The target is a bacterial cytotoxin.

Target sequence: MKIIRSPRFDRAYKKLPNEIKELFKNKFRLFISSNMKHPSLRVKRIKGTKDIWEASIGMNYRFTFQKIESNVNLRVIGGHKVVEKP

Starting binder: MKEKELEKEARRLFKKYKDADELVKAVVKLAKKLSKEDIAVLKVQYLFGIGLGKDPRPEKAQEALQEVIDEKRAQ

The two are predicted to dock like this:
Amino acid sequence: MKIIRSPRFDRAYKKLPNEIKELFKNKFRLFISSNMKHPSLRVKRIKGTKDIWEASIGMNYRFTFQKIESNVNLRVIGGHKVVEKP
Amino acid sequence: MKEKELEKEARRLFKKYKDADELVKAVVKLAKKLSKEDIAVLKVQYLFGIGLGKDPRPEKAQEALQEVIDEKRAQ
């Protein structure tokens, strides 16, 4: 699993409160170690998209990603509205 | 090894080894002694703790750490 961060993801991540950055890092360790399969991540495909997925990090925050071959392309992180423009 | 100790070790190795190949060698040597969960702590530190700049070394380190995770998963 190669992790690719988009510029959009990086801009959104840098604006997060420090508490949420720590929450993300804790959940992303689980994402990596469980190959995105841990139930607490609630990984699911976003309705109306071809290959865009979401994962929960708690506190009404989530991130979106796309799986391309063996790569995970991180797209955006934020509140529940990220599902509207994933 | 506790999460914070692993994060400190990732940063220590990054500061010690200015050459990417030497950093990769050091993080792989450490990772082979660790669980997949602990290796993921190192990987996240290189991706999001250390690696939010333009330095290619943290990127190479996190890729090498994933290879060790994959090896342990296949055993």

All structures and binding outcomes here are computational predictions, and none has been measured.

## Positions 37, 44 and 48

What happens when the binder takes leucine in place of Glu37, alanine in place of Val44 and tyrosine in place of Phe48? The combination is predicted to destabilize the complex, so the starting binder remains the working design. Val44 rests against target Lys25, Phe28 and Arg29, whereas alanine only grazes the surface, as does Leu37. Tyr48 keeps most of the ring's contacts and hydrogen-bonds to target Asp10. Lost packing at 44 is a plausible cause, though the mutations came together.

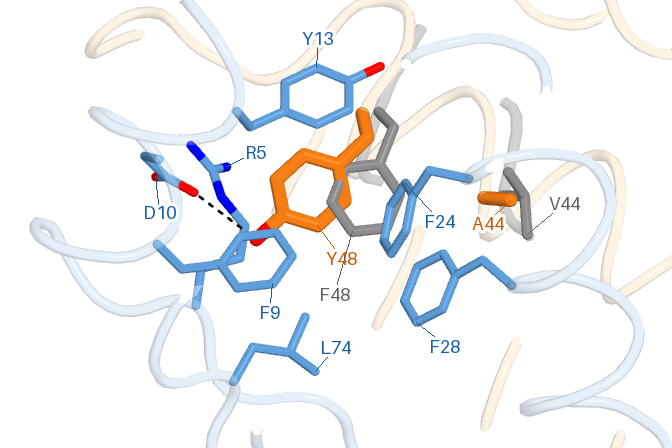
Tyrosine in place of Phe48 and alanine in place of Val44, with old side chains gray, new ones orange and target residues, including Asp10 and Phe28, blue. Dashes in these pictures mark polar contacts in a single prediction; the text follows the consensus of the predictions, so the two can differ.

## Position 44

What about tryptophan in place of Val44? This is computed to be strongly unfavorable and is dropped. No reliable bound arrangement emerges, so we can only infer that valine's space against target Lys25, Phe28 and Arg29 cannot hold so large a ring.

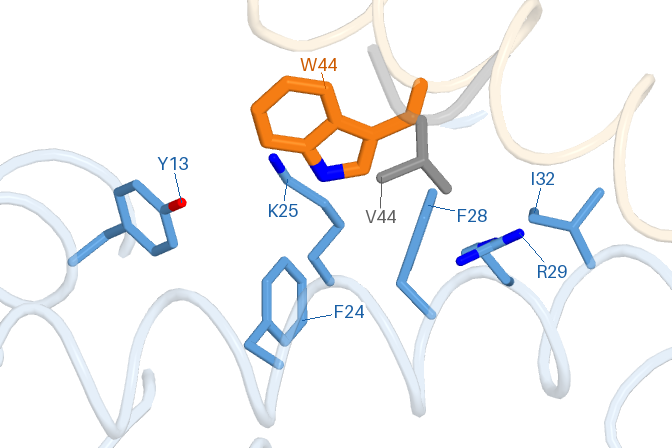
Tryptophan in place of Val44, with target Lys25, Phe28 and Arg29.

## Positions 40, 52 and 69

How does the binder fare with glutamine in place of Ala40, glutamate in place of Leu52 and valine in place of Ile69? The set is predicted to destabilize the complex and is discarded. Position 40 loosens against target Arg29 and Ile32, position 52 leaves target Tyr13, and position 69 loses its faint touch on Ile32. Any of these losses could contribute.

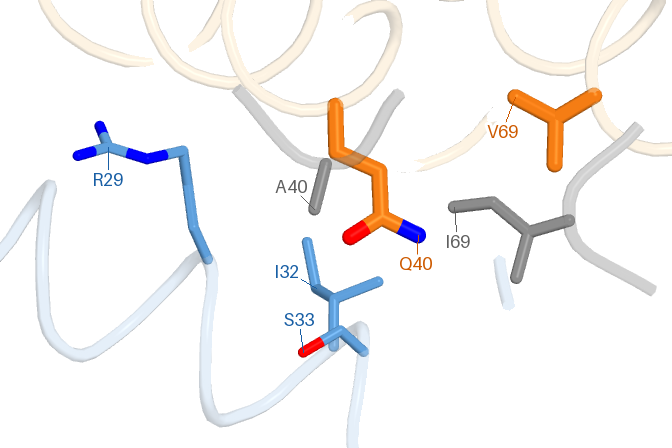
Glutamine in place of Ala40 and valine in place of Ile69, with target Arg29, Ile32 and Ser33.

## Position 37

Does glutamine in place of Glu37 matter? It is computed to be about neutral, and the working design stands. Either side chain merely brushes target Ser33, suggesting that this charge contributes little.

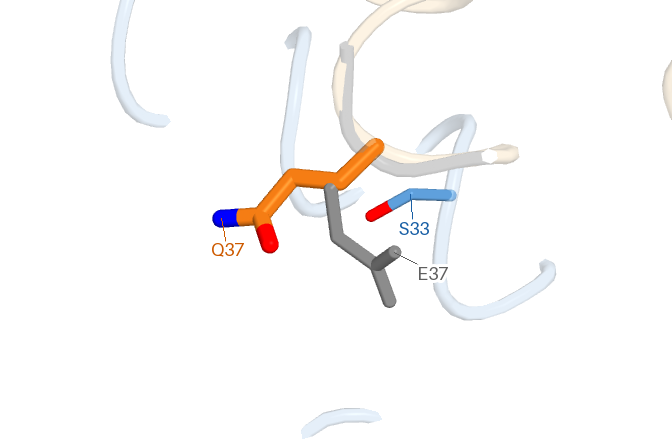
Glutamine in place of Glu37, with target Ser33.

## Position 36

And isoleucine in place of Lys36? It is predicted to stabilize the complex greatly and joins the working design. Lysine hardly meets target Ser33, while isoleucine settles against it. A compact, branched hydrocarbon probably fits the end of this target helix better than a flexible, charged chain.

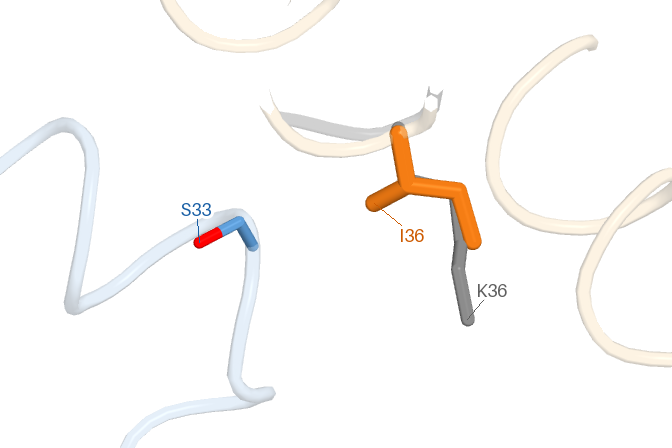
Isoleucine in place of Lys36, with target Ser33.

## Position 40

What would you expect from tyrosine in place of Ala40? It is computed to be unfavorable, so alanine stays. Both contact target Arg29, Ile32 and Ser33, but the binder now loses Glu7's salt bridge to Arg29, Ile36's packing against Ser33 and Lys43's hydrogen bond to target Met1. The bulky ring may nudge the binder out of position.

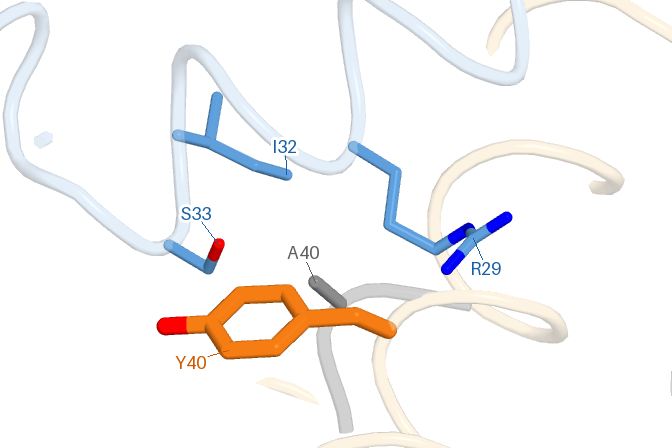
Tyrosine in place of Ala40, with target Arg29, Ile32 and Ser33.

## Position 36 again

How does tyrosine in place of Ile36 compare? It is predicted to destabilize the complex, and isoleucine is retained. Tyrosine still lies against target Ser33, so that contact alone cannot explain the difference. Binder Glu7 now approaches target Glu22, which may add repulsion.

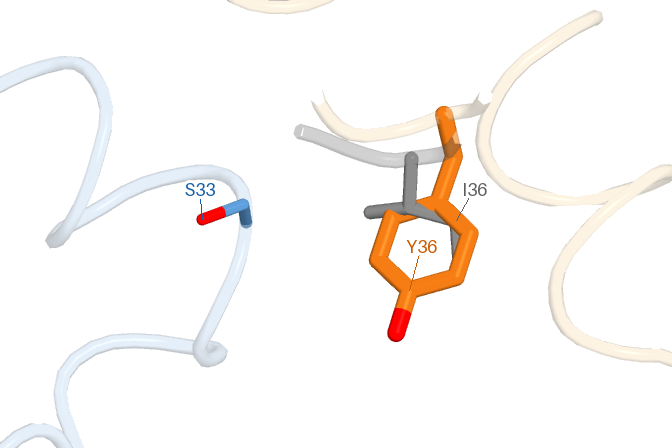
Tyrosine in place of Ile36, with target Ser33.

## Position 51

What does glutamine in place of Gly51 do? Predicted stability is essentially unchanged, and glycine stays. This loop glycine only skims target Arg5, and glutamine finds no lasting partner, so little seems gained or lost.

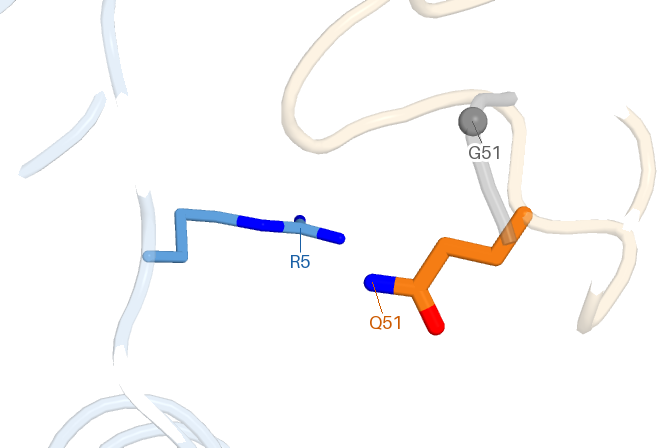
Glutamine in place of Gly51, with target Arg5.

## Positions 7, 43 and 66

What follows from serine in place of Glu7, tyrosine in place of Lys43 and phenylalanine in place of Gln66? This candidate is computed to be highly unfavorable and is set aside. Serine gives up the salt bridge to target Arg29. Position 43 shifts its hydrogen bond from the backbone of target Met1 to that of Ile3, while Phe66 stays against Met1. Binder Phe48 also loses target Lys25. We cannot assign the cost to any one mutation.

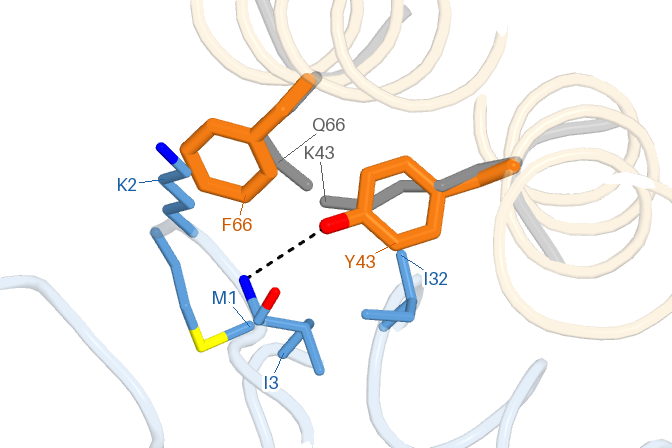
Tyrosine in place of Lys43 and phenylalanine in place of Gln66, with target Met1, Ile3 and Ile32.

## Positions 3, 36 and 73

What about aspartate in place of Glu3, proline in place of Ile36 and leucine in place of Arg73? Together they are predicted to destabilize the complex severely, and none is kept. Asp3 preserves the salt bridge to target Arg29, but proline loses target Ser33 and may strain its own helix. Leucine cannot supply arginine's hydrogen bonds to the backbone of target Ile32 and Ser33. Positions 36 and 73 are the likelier culprits.

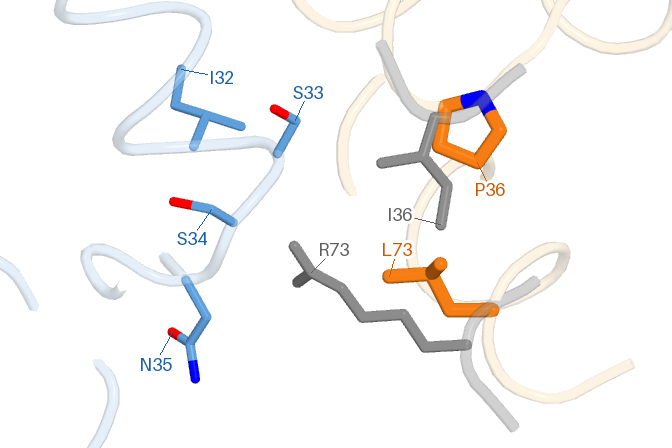
Leucine in place of Arg73 and proline in place of Ile36, with target Ile32 through Asn35.

## Position 47

What comes of tryptophan in place of Leu47? It is computed to be roughly neutral, so leucine remains. Leucine touches target Ile3 and makes a backbone hydrogen bond to Arg5. Tryptophan spreads across target Ile3, Ile4, Arg5 and Phe28, but that bond disappears, as does binder Lys43's bond to target Met1. Gains and losses may cancel.

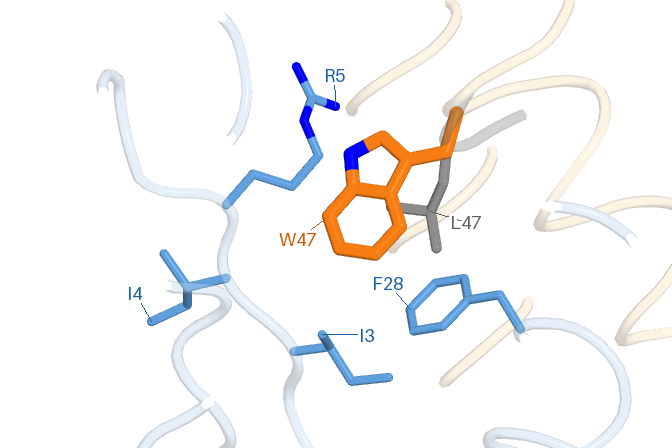
Tryptophan in place of Leu47, with target Ile3, Ile4, Arg5 and Phe28.

## Position 58

Does lysine in place of Pro58 change anything? It is predicted to stabilize the complex and is carried forward. Neither residue holds a contact with the target, but binder Leu52 gains a backbone hydrogen bond to target Arg5 and packing against Asp10 and Lys14. Replacing a rigid proline in this helix may let the preceding loop settle.

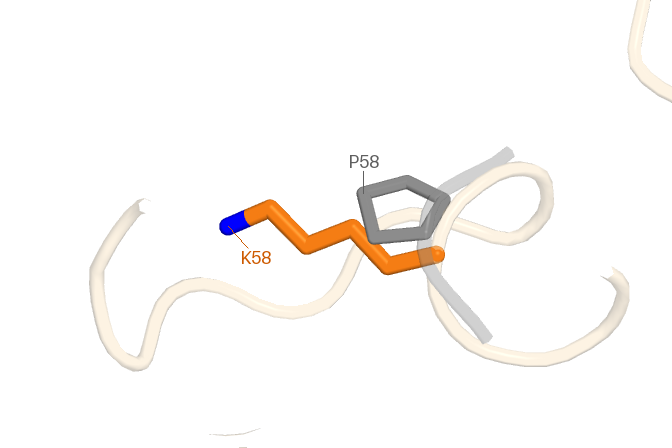
Lysine in place of Pro58, with no target residue near enough to draw.

## Positions 7, 38 and 45

Where do lysine in place of Glu7, serine in place of Asp38 and glutamate in place of Gln45 lead? This candidate is computed to be favorable and becomes the working design. Position 7 trades a salt bridge with target Arg29 for a like-charge approach, while 38 and 45 have no persistent target partner before or after. Binder Phe48 gains target Leu74, but the contacts do not really explain the result.

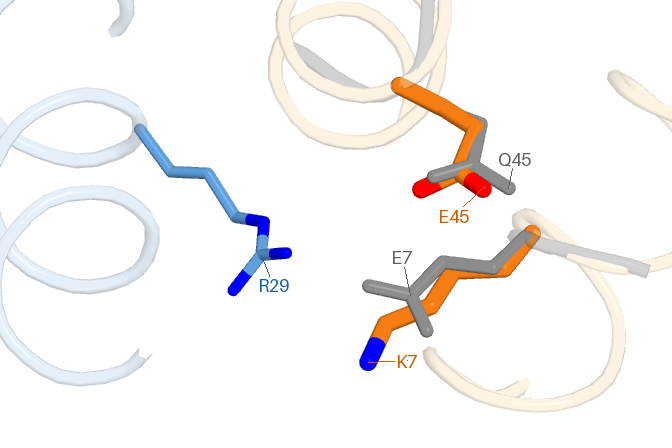
Lysine in place of Glu7 and glutamate in place of Gln45, with target Arg29.

## Position 48

How does the complex respond to arginine in place of Phe48? The mutation is predicted to destabilize it sharply and is rejected. Phenylalanine nestles among target Arg5, Phe9, Tyr13, Phe24, Lys25, Phe28 and Leu74. Arginine holds none of these, and binder Leu47 and Leu52 lose their backbone hydrogen bonds to Arg5. A largely hydrophobic pocket bordered by positive residues is probably a poor home for another positive charge.

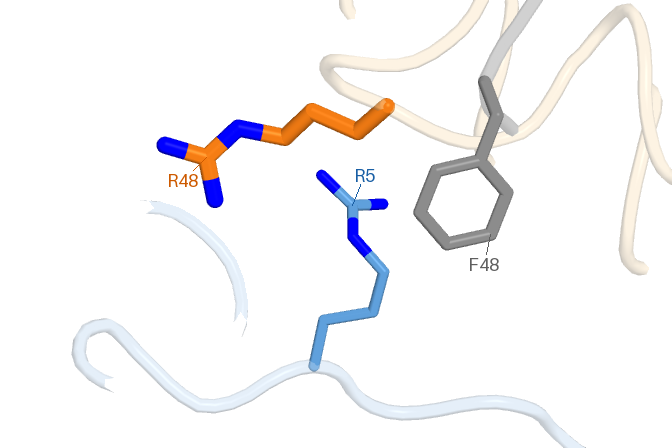
Arginine in place of Phe48, with target Arg5 and the old binder laid onto the new pose.

## Position 48 again

And tyrosine in place of Phe48, on its own? It is computed to make little difference, and phenylalanine stays. Tyrosine fills the same pocket and hydrogen-bonds to target Asp10, while binder Leu52 loses packing against target Arg5. The new bond may only repay the cost of taking a hydroxyl out of water. This strengthens the suspicion of alanine at 44 in the first candidate.

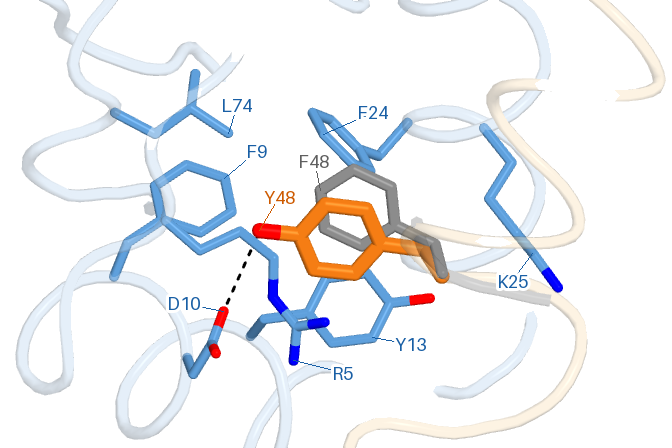
Tyrosine in place of Phe48, with target Phe9, Asp10, Tyr13 and Phe24.

## Position 59

What is the effect of aspartate in place of Glu59? Predicted stability stays about level, leaving the working design as it is. Glutamate's contacts with target Lys2 and Ile3 are faint, so losing them presumably costs little, and binder Gln62 gains a hydrogen bond to the backbone of Ile3.

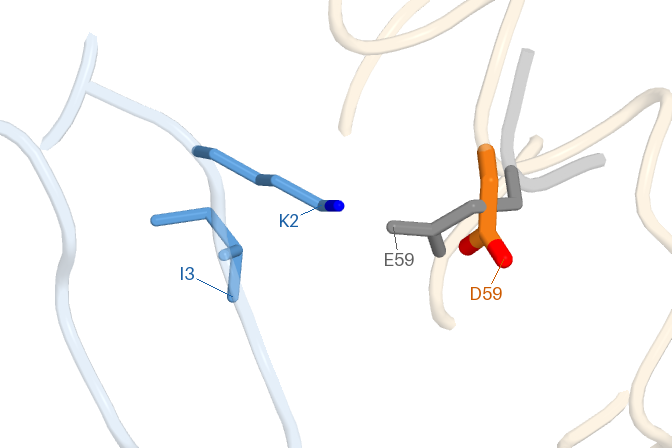
Aspartate in place of Glu59, with target Lys2 and Ile3.

## Position 47 again

How about aspartate in place of Leu47? It is computed to be very unfavorable and is not adopted. Packing against target Ile3 and the backbone hydrogen bond to Arg5 dwindle to glancing contacts. Since tryptophan is tolerated, this position seems to need nonpolar surface that a short, charged side chain lacks.

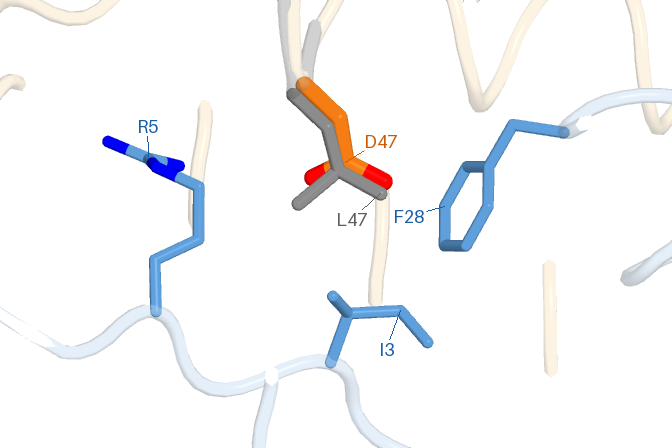
Aspartate in place of Leu47, with target Ile3, Arg5 and Phe28.

## Position 52

What happens with tryptophan in place of Leu52? It is predicted to destabilize the complex, so leucine is kept. Contacts with target Arg5, Asp10, Tyr13 and Lys14 persist, but binder Phe48 loses target Tyr13 and Leu74. The larger ring may unseat its neighbor.

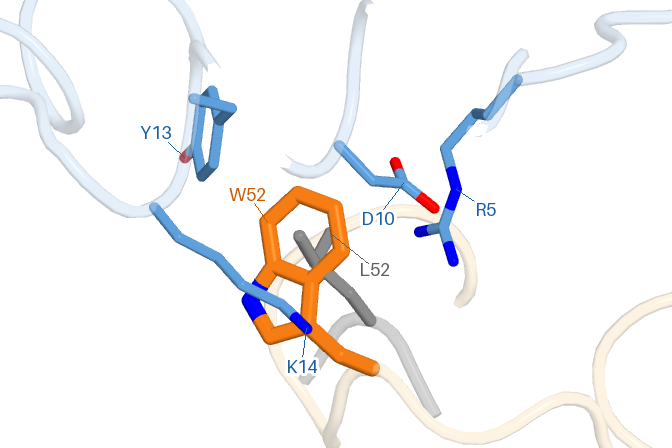
Tryptophan in place of Leu52, with target Arg5, Asp10, Tyr13 and Lys14.

## What the target wants

The best design overall carries isoleucine in place of Lys36, lysine in place of both Pro58 and Glu7, serine in place of Asp38 and glutamate in place of Gln45. Together these are predicted to stabilize the complex greatly relative to the start, with a confidently modelled interface.

Final binder: MKEKELKKEARRLFKKYKDADELVKAVVKLAKKLSIESIAVLKVEYLFGIGLGKDPRKEKAQEALQEVIDEKRAQ

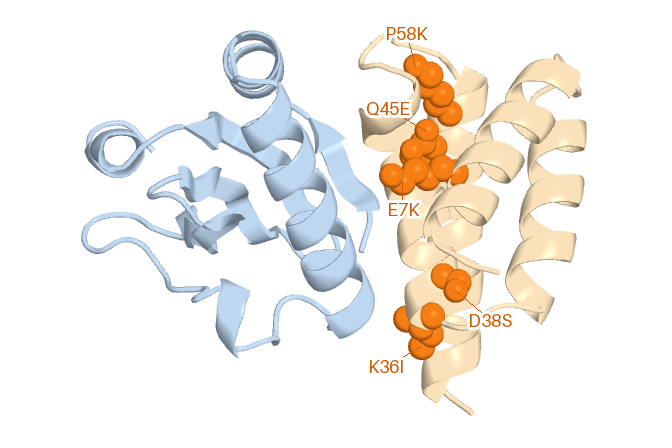
The final complex, with the target pale blue, the binder pale orange and the mutated side chains as orange spheres.

The predictions favor an interface carried by the binder's third helix: a compact, branched side chain at 36, a small one at 40, valine at 44, a hydrophobic residue at 47, and phenylalanine or tyrosine at 48 to fill the target's aromatic pocket. Beyond that helix, they favor leucine at 52 and lysine over proline at 58. Around this core, the model retains salt bridges from binder Glu3 and Glu63 to target Arg29 and Lys2, and hydrogen bonds from binder Lys43 and Arg73 to the target's backbone, though none of these positions is tested alone.

The predictions argue against aspartate at 47, arginine at 48, and bulky rings at 36, 40, 44 or 52. A larger side chain can keep its own contacts while costing its neighbors theirs.